A tyrosine on a strand of the target, just ahead of a short loop, offers a binder both an aromatic face to lie against and a hydroxyl to hydrogen-bond with. The target is a DUF2097 domain-containing protein from Methanobacteriales, possibly a single domain of it, and the binder is a nanobody of 126 residues. All structures here are computed, and each change in binding reflects how a structure prediction model rates the mutant's interface, with nothing measured.

Target sequence: MVKEIKMSAEEAIEYVRENVQIRDILEISYNRIFAPGEVLNIISEDEETGEGLRVSLQLNGEILNQVVDVDFKEIKDDLLELRHIKDGKITIVEVYD

Starting nanobody: QVQLQESGGGLVMTGGSLRLSCAVSGRTDDIYVIAWFRQAPGKEREFVSGMTWDGGVKYSADSVKDRFTISRDKTKNTVYLQMNSLKPEDTAVYYCAAGLSPYFFTNNNEDYIDYWGQGTQVTVSS

Here is the predicted structure of the unmutated complex.
């Protein structure tokens, strides 16, 4: 089943905080960058360092076997779409500006 | 049209630290990714650490992940590589590299690197 939701960038980050778990598939589109992968870690905002909500992804690429760290505070203003796949359910979050 | 100039290399003892700098000039608005590569004598150039220009995505080779940190001063066009706990096998020429294409994660290295710096030598002695 596929569900499509439009939300603000702030709401999309909250969606990740509340709904995304380790081992889910998360596909992040921001600016012209596409980062599809399996979630390995989710790290809450850190007031001391100023870092935002962070997700470590094992990338799902044709030639890449790479783990990347994505900081949602840094990408917020350019976030376009999230795809969240869990237990056969696909949620597509479209970010309006 | 992008120029990259590395600095900060030198001789350091095992266990020591260095910070490399890459001054980026020219048409920086077009940069999507910035990275460090290195080449040891007799070996092929290899990826070290990279990030998107905005700092939103960072990634490093497994061999340096716990020891090296890429960063950028957002008020300047300067990129850094902080190298801690240096080992003799880190001895290499280190290159700053810039890509204008957002496809770094899905393409081979040739497709995403458009500009290279001249390199700076790092030598780690026992």
């Amino acid at each position: 089943m596929v569900k499509e939701i439009k939300m603000s960038a702030e709401e999309a980050i909250e969606y990740v905080r509340e709904n995304v778990q380790i081992r889910d598939i998360l596909e992040i589109s921001y600016n012209r960058i596409f980062a599809p992968g399996e979630v390995l870690n989710i790290i809450s905002e850190d007031e001391e360092t100023g870092e935002g909500l962070r997700v470590s992804l094992q990338l799902n690429g044709e030639i890449l076997n790479q783990v990347v760290d994505v900081d949602f505070k840094e990408i917020k203003d350019d976030l376009l779409e999230l795809r969240h796949i869990k237990d056969g359910k696909i949620t597509i979050v479209e970010v309006y500006d | 049209q992008v120029q990259l100039q590395e600095s900060g290399g030198g001789l350091v003892m095992t266990g020591g630290s260095l910070r490399l700098s890459c001054a980026v000039s020219g048409r920086t608005d077009d940069i999507y990714v910035i990275a460090w590569f290195r080449q040891a004598p007799g070996k092929e150039r290899e990826f070290v650490s990279g990030m998107t220009w905005d700092g939103g995505v960072k990634y490093s080779a497994d061999s340096v992940k716990d020891r090296f940190t890429i960063s950028r001063d957002k008020t300047k066009n300067t990129v850094y590589l902080q190298m801690n706990s240096l080992k003799p096998e880190d001895t290499a020429v280190y290159y700053c590299a810039a890509g204008l294409s957002p496809y770094f994660f899905t393409n081979n290295n040739e497709d995403y690197i458009d500009y290279w710096g001249q390199g700076t030598q790092v030598t780690v002695s026992s």

Residues are numbered sequentially along each chain, without an antibody numbering scheme. The tyrosine is the target's Tyr30, and in the starting complex it meets Thr52, Asp54 and Val57 of the nanobody's CDR2. The same loop pairs its backbone with the target's Asp69 and Asp71. From CDR1, Tyr32 rests on the target's Arg32, and from CDR3, Phe105 lies against the target's Leu59 and Val68. Each mutant is built on and compared with the working design, the best one so far.

The first mutant is Lys58Tyr, in CDR2, where the lysine makes a backbone-to-backbone hydrogen bond with the target's Asp69. Predicted affinity rises sharply, and this becomes the working design. Tyrosine keeps the backbone bond, and it also packs against and hydrogen-bonds to Glu74, on a target helix. The backbones of the binder's Gly55 and Gly56 gain bonds to Tyr30 and Glu74, respectively, while its Asp54 leaves Tyr30 and its framework Lys74 loses a salt bridge to Glu74. A rigid ring with a polar tip probably reaches the helix and helps seat the whole loop.

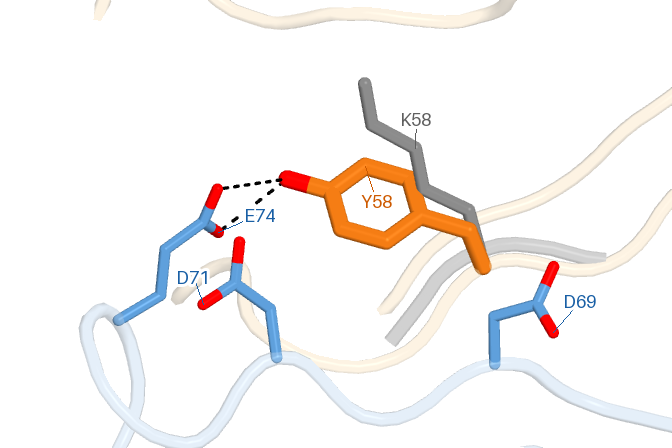
Lys58Tyr near the target's Asp69, Asp71 and Glu74, with the old side chain in gray, the new one in orange and target residues in blue. These views use one predicted model apiece and draw its polar contacts as dashes; only those that persist from model to model count as bonds in the text.

Gly56Arg puts a long, positive side chain on a CDR2 residue whose backbone bonds to the target's Asp71 and Glu74. The result is a steep fall in predicted affinity, and the mutation is dropped. The model cannot place this mutant with confidence, so no new contacts can be read from it. Although the acidic neighbors might seem to suit arginine, a backbone this close to the target may leave no room for a side chain.

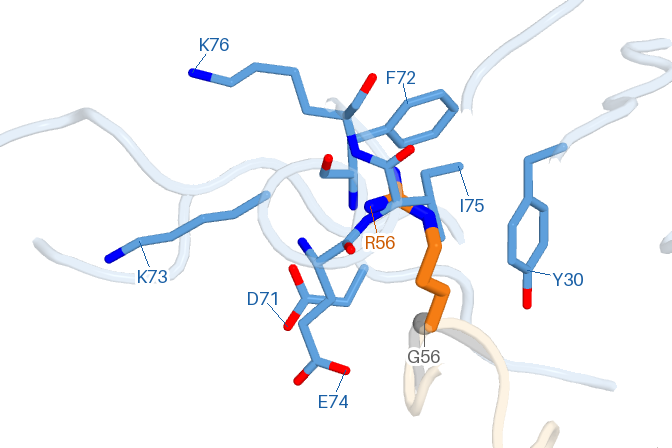
Gly56Arg, laid onto the earlier design's pose, with the target's Tyr30, Asp71, Glu74 and Ile75.

In CDR3, Tyr112Glu replaces a ring that lies against the target's Ile63. Predicted affinity falls, so tyrosine stays. The glutamate finds no lasting partner, and the CDR2 hydrogen bonds gained with Tyr58 disappear as Asp54 returns to Tyr30. A carboxylate is likely a poor substitute for a ring as cover for an isoleucine.

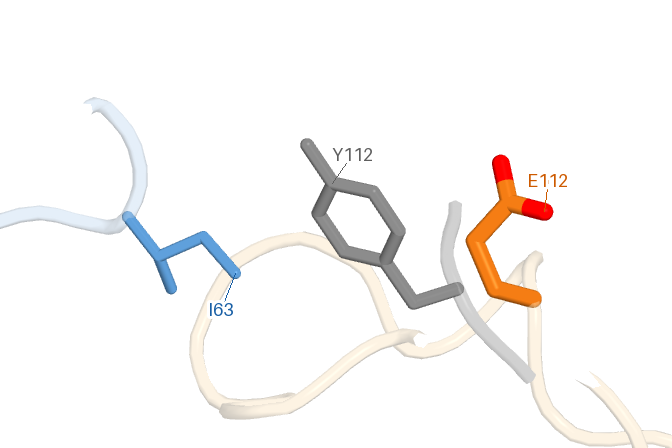
Position 112 in Tyr112Glu, beside the target's Ile63.

Gly56Tyr tries an uncharged aromatic residue in place of the glycine that bonds to the target's Asp71 and Glu74. Predicted affinity falls a long way, and glycine is retained. Again the model finds no reliable docking arrangement, which suggests that arginine's charge was not the main difficulty.

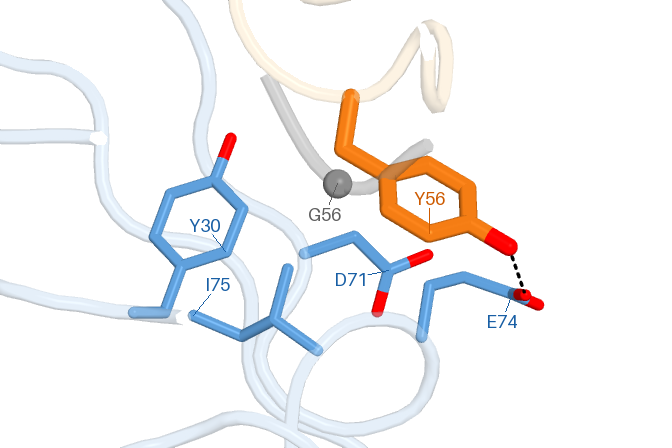
Gly56Tyr among the target's Tyr30, Asp71, Glu74 and Ile75.

Tyr58Met exchanges the ring that contacts the target's Glu74, on a residue whose backbone pairs with Asp69, for a flexible, nonpolar chain. A large fall in predicted affinity follows, and the working design keeps Tyr58. Methionine preserves only the backbone bond. The Gly55 bond to Tyr30 and the Gly56 bond to Glu74 are lost, and the Lys74 salt bridge returns. Lysine and methionine both do far worse than tyrosine, so length alone seems insufficient, though these mutants do not separate the ring's contribution from the hydroxyl's.

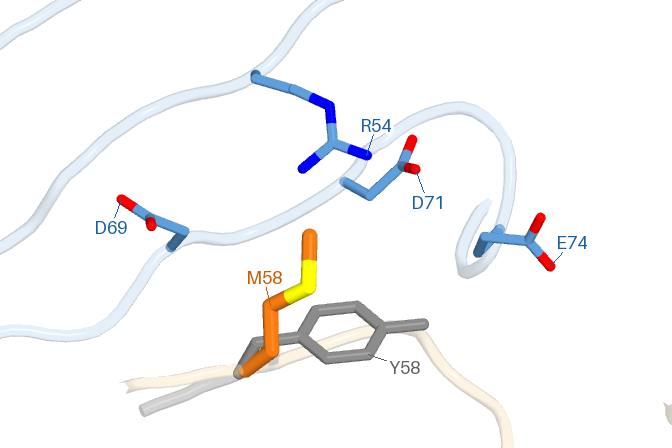
Tyr58Met with the target's Arg54, Asp69, Asp71 and Glu74.

Tyr32Phe removes the hydroxyl from a CDR1 residue that now rests on the target's Ile33. The mutant's predicted affinity falls, and it is set aside. Phenylalanine still covers Ile33, but in CDR2 the bond from Gly55 to Tyr30 and those from Gly56 and Tyr58 to Glu74 vanish. The hydroxyl may help hold the overall pose, although the local contacts do not show how.

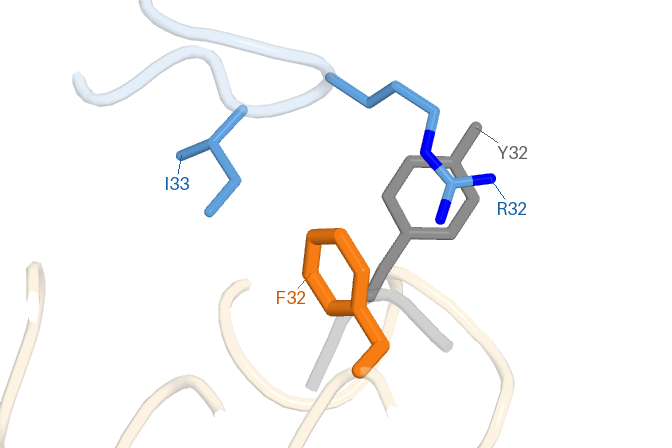
Tyr32Phe next to the target's Arg32 and Ile33.

Phe105Gly strips the side chain from a CDR3 residue that, in the working design, only grazes the target's Gln66. Predicted affinity rises, and the mutation joins Lys58Tyr. The glycine lightly brushes the target from Ile63 to Gln66. Its neighbor Phe104 shifts from the target's Leu64 to Val68, and the binder's Thr106 settles against Ile63. Removing a bulky, little-used ring plausibly lets the loop fit more closely.

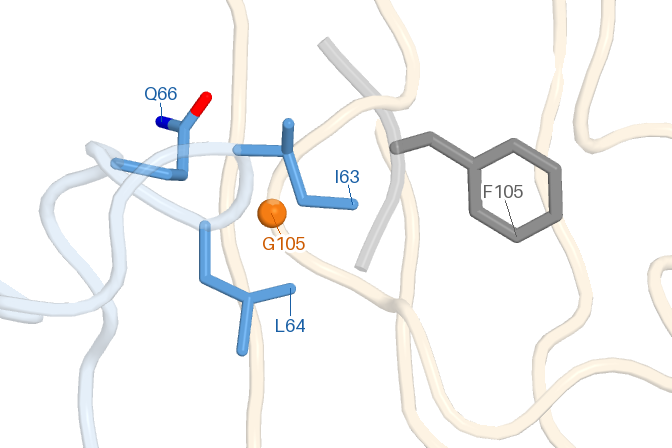
Phe105Gly, with the old binder laid onto the new pose, near the target's Ile63, Leu64 and Gln66.

Gly56Ser gives a small, polar side chain to the CDR2 position whose backbone meets the target's Asp71 and Glu74. Predicted affinity falls heavily, and the working design is unchanged. As with arginine and tyrosine, the model has no trustworthy placement for the mutant. Since even serine is not tolerated, the position probably needs either the close approach or the unusual backbone angles that glycine allows.

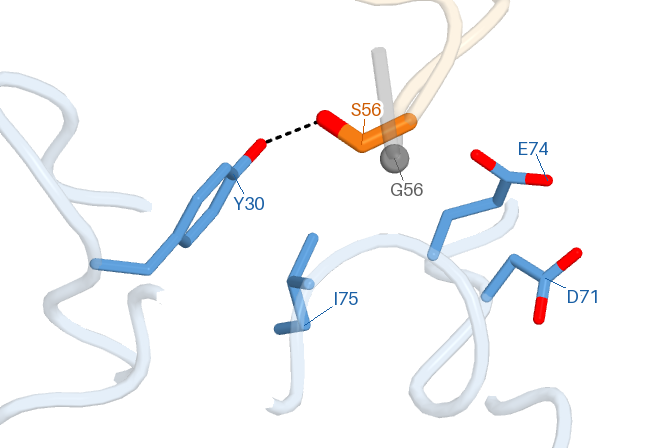
Gly56Ser alongside the target's Tyr30, Asp71, Glu74 and Ile75.

Asp54Val, also in CDR2, replaces an aspartate that by now forms a salt bridge with the target's Arg32. Here predicted affinity rises, and the working design takes on the valine. It nestles against the target's Tyr30, Asn31 and Ile33, while in CDR3 Phe104 gives up its contact with Val68. Burying a branched, nonpolar side chain against this surface is apparently worth more than the ion pair, for which water may compete.

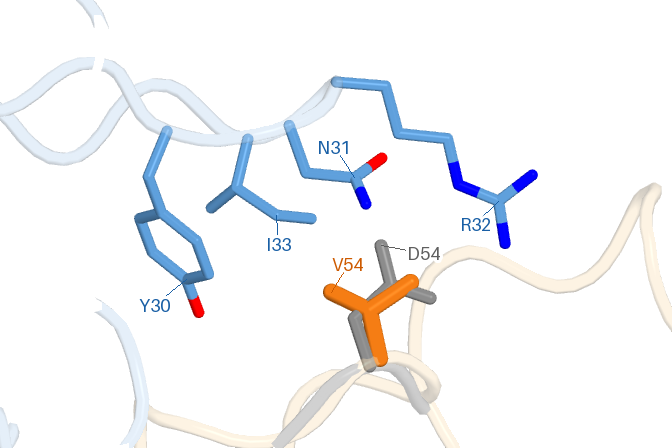
Asp54Val with the target's Tyr30, Asn31, Arg32 and Ile33.

Asp29Ser removes a charge from a CDR1 residue that hydrogen-bonds to the target's Arg32 through its backbone. Predicted affinity is essentially unchanged, and Asp29 remains. Serine makes the same bond, as might be expected of a contact that does not use the side chain.

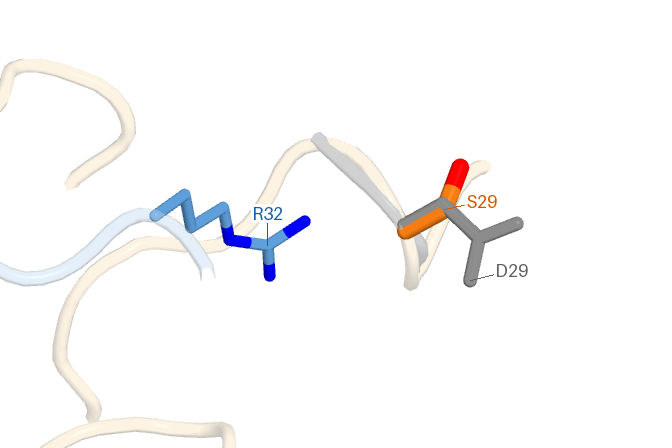
Asp29Ser beside the target's Arg32.

Tyr59Trp enlarges the CDR2 ring that lies across the target's Gln66 and Val68. Predicted affinity holds about level, and the mutation is not adopted. Tryptophan covers the same residues, and the binder's Phe104 regains contact with Val68. Either large ring seems adequate for this stretch of strand.

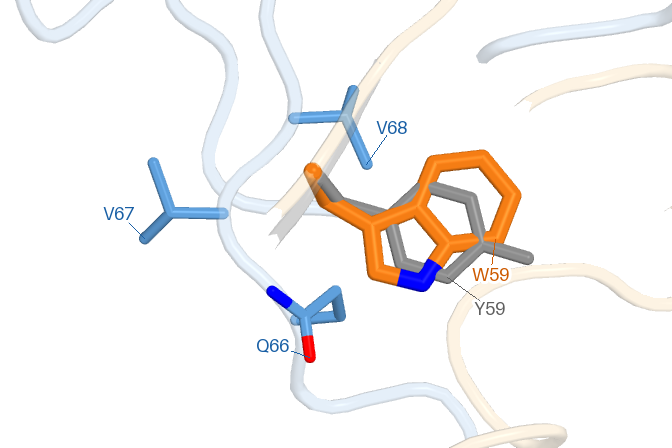
Tyr59Trp at the target's Gln66, Val67 and Val68.

Phe104Thr puts a small, polar residue in place of the CDR3 ring that sits against the target's Ile33, Phe34, Ala35 and Leu59. With this mutation predicted affinity falls, and phenylalanine is kept. Threonine still touches Ile33 and adds a hydrogen bond to the backbone of Phe34, but it no longer packs against the rest of the patch. The new bond probably cannot repay the lost hydrophobic burial.

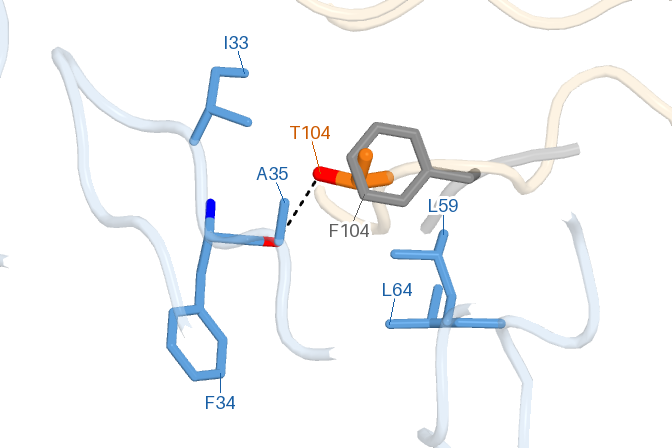
Phe104Thr with the target's Ile33, Phe34, Ala35, Leu59 and Leu64.

One residue earlier, Tyr103His alters a ring that leans on the target's Ile63. There is little change in predicted affinity, so the working design stands. Histidine only skims the target's Glu62 and Ile63, and the binder's Val57 picks up a contact with Val70. Close packing from position 103 appears to matter little, unless that new contact offsets its loss.

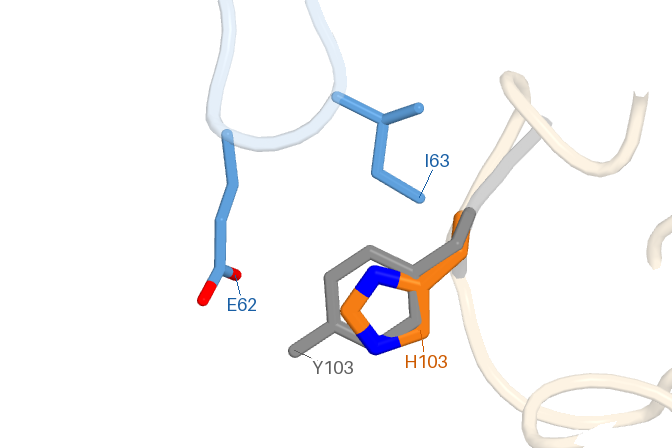
Tyr103His near the target's Glu62 and Ile63.

Tyr59Ala trims the ring over the target's Gln66 and Val68 to a methyl group. Predicted affinity falls, and the alanine is discarded. It reaches Gln66 but not Val68. Elsewhere the binder's Tyr32, Val57 and Asn108 gain packing on Arg32, Val70 and Gln66, respectively, but this seems not to make up for uncovering the valine.

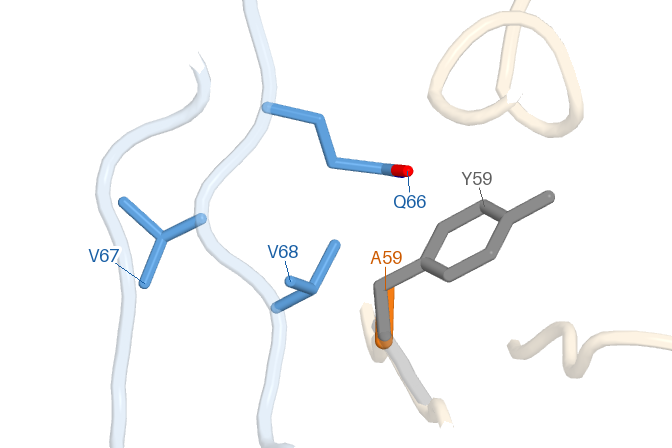
Tyr59Ala with the target's Gln66, Val67 and Val68.

Tyr59His offers the target's Gln66 and Val68 a smaller, more polar ring than the tyrosine they contact. The outcome is a fall in predicted affinity, leaving Tyr59 in place. Histidine packs against and hydrogen-bonds to Gln66, and the binder's Gly105 and Asn108 bond to it too, but position 59 loses Val68 and Tyr103 loses Ile63. Tyrosine and tryptophan reach Val68 while alanine and histidine do not, so covering it is the likely requirement.

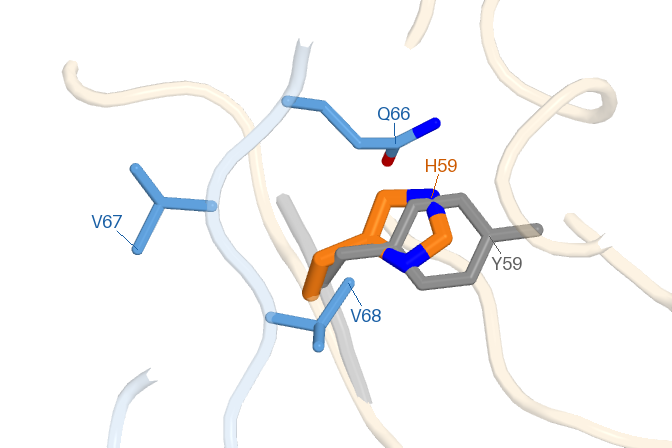
Tyr59His beside the target's Gln66, Val67 and Val68.

Asn109Leu makes a CDR3 residue with no persistent target contact hydrophobic. Predicted affinity falls, and asparagine is retained. Leucine does not engage the target either. The binder's Tyr59 slips off Gln66, and its Val57 gains a backbone bond to Tyr30. The contacts give no clear explanation, though an indirect effect on the shape of CDR3 is possible.

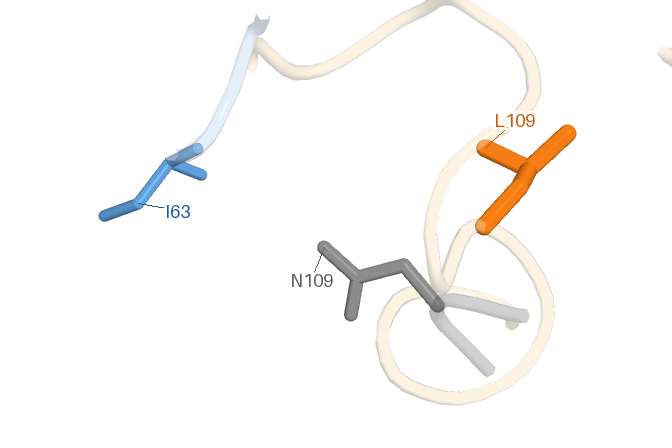
Asn109Leu and the target's Ile63.

The best design overall is Asp54Val + Lys58Tyr + Phe105Gly, with a confidently modelled interface and a predicted affinity far above that of the starting nanobody.

Final nanobody: QVQLQESGGGLVMTGGSLRLSCAVSGRTDDIYVIAWFRQAPGKEREFVSGMTWVGGVYYSADSVKDRFTISRDKTKNTVYLQMNSLKPEDTAVYYCAAGLSPYFGTNNNEDYIDYWGQGTQVTVSS

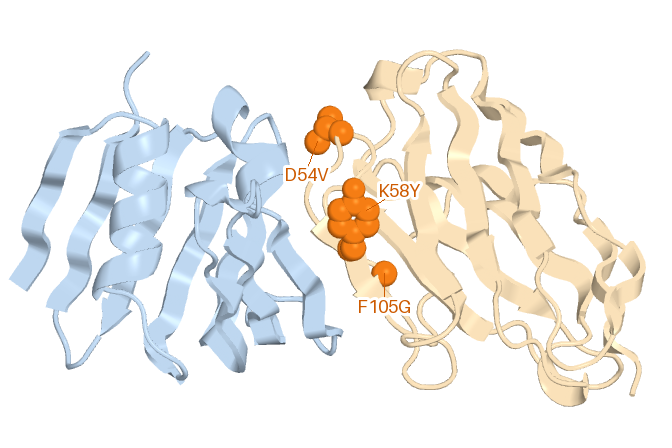
The final complex, with the target in pale blue, the binder in pale orange and the side chains that differ from the start as orange spheres.

For this target, the predictions favor a CDR2 that pairs its backbone with Asp69 and Asp71 and carries well-fitted side chains on either side. In the binder, that means glycine at 56, tyrosine at 58 to reach the target's Glu74, valine at 54 against Tyr30 and Ile33, and a large aromatic residue at 59 to cover Val68. In CDR3 they favor Phe104 on the hydrophobic patch from Ile33 to Ala35 and Leu59, glycine beside it at 105, and Tyr112 on Ile63. In CDR1 they favor Tyr32, which in the final model packs on Ile33 and hydrogen-bonds to the backbone of Phe34. Positions 29 and 103 tolerate the substitutions tried. The predictions argue against adding a side chain at 56, using a flexible chain at 58, placing an acid at 112 or leucine at 109, and trading nonpolar coverage at 59 or 104 for extra hydrogen bonds.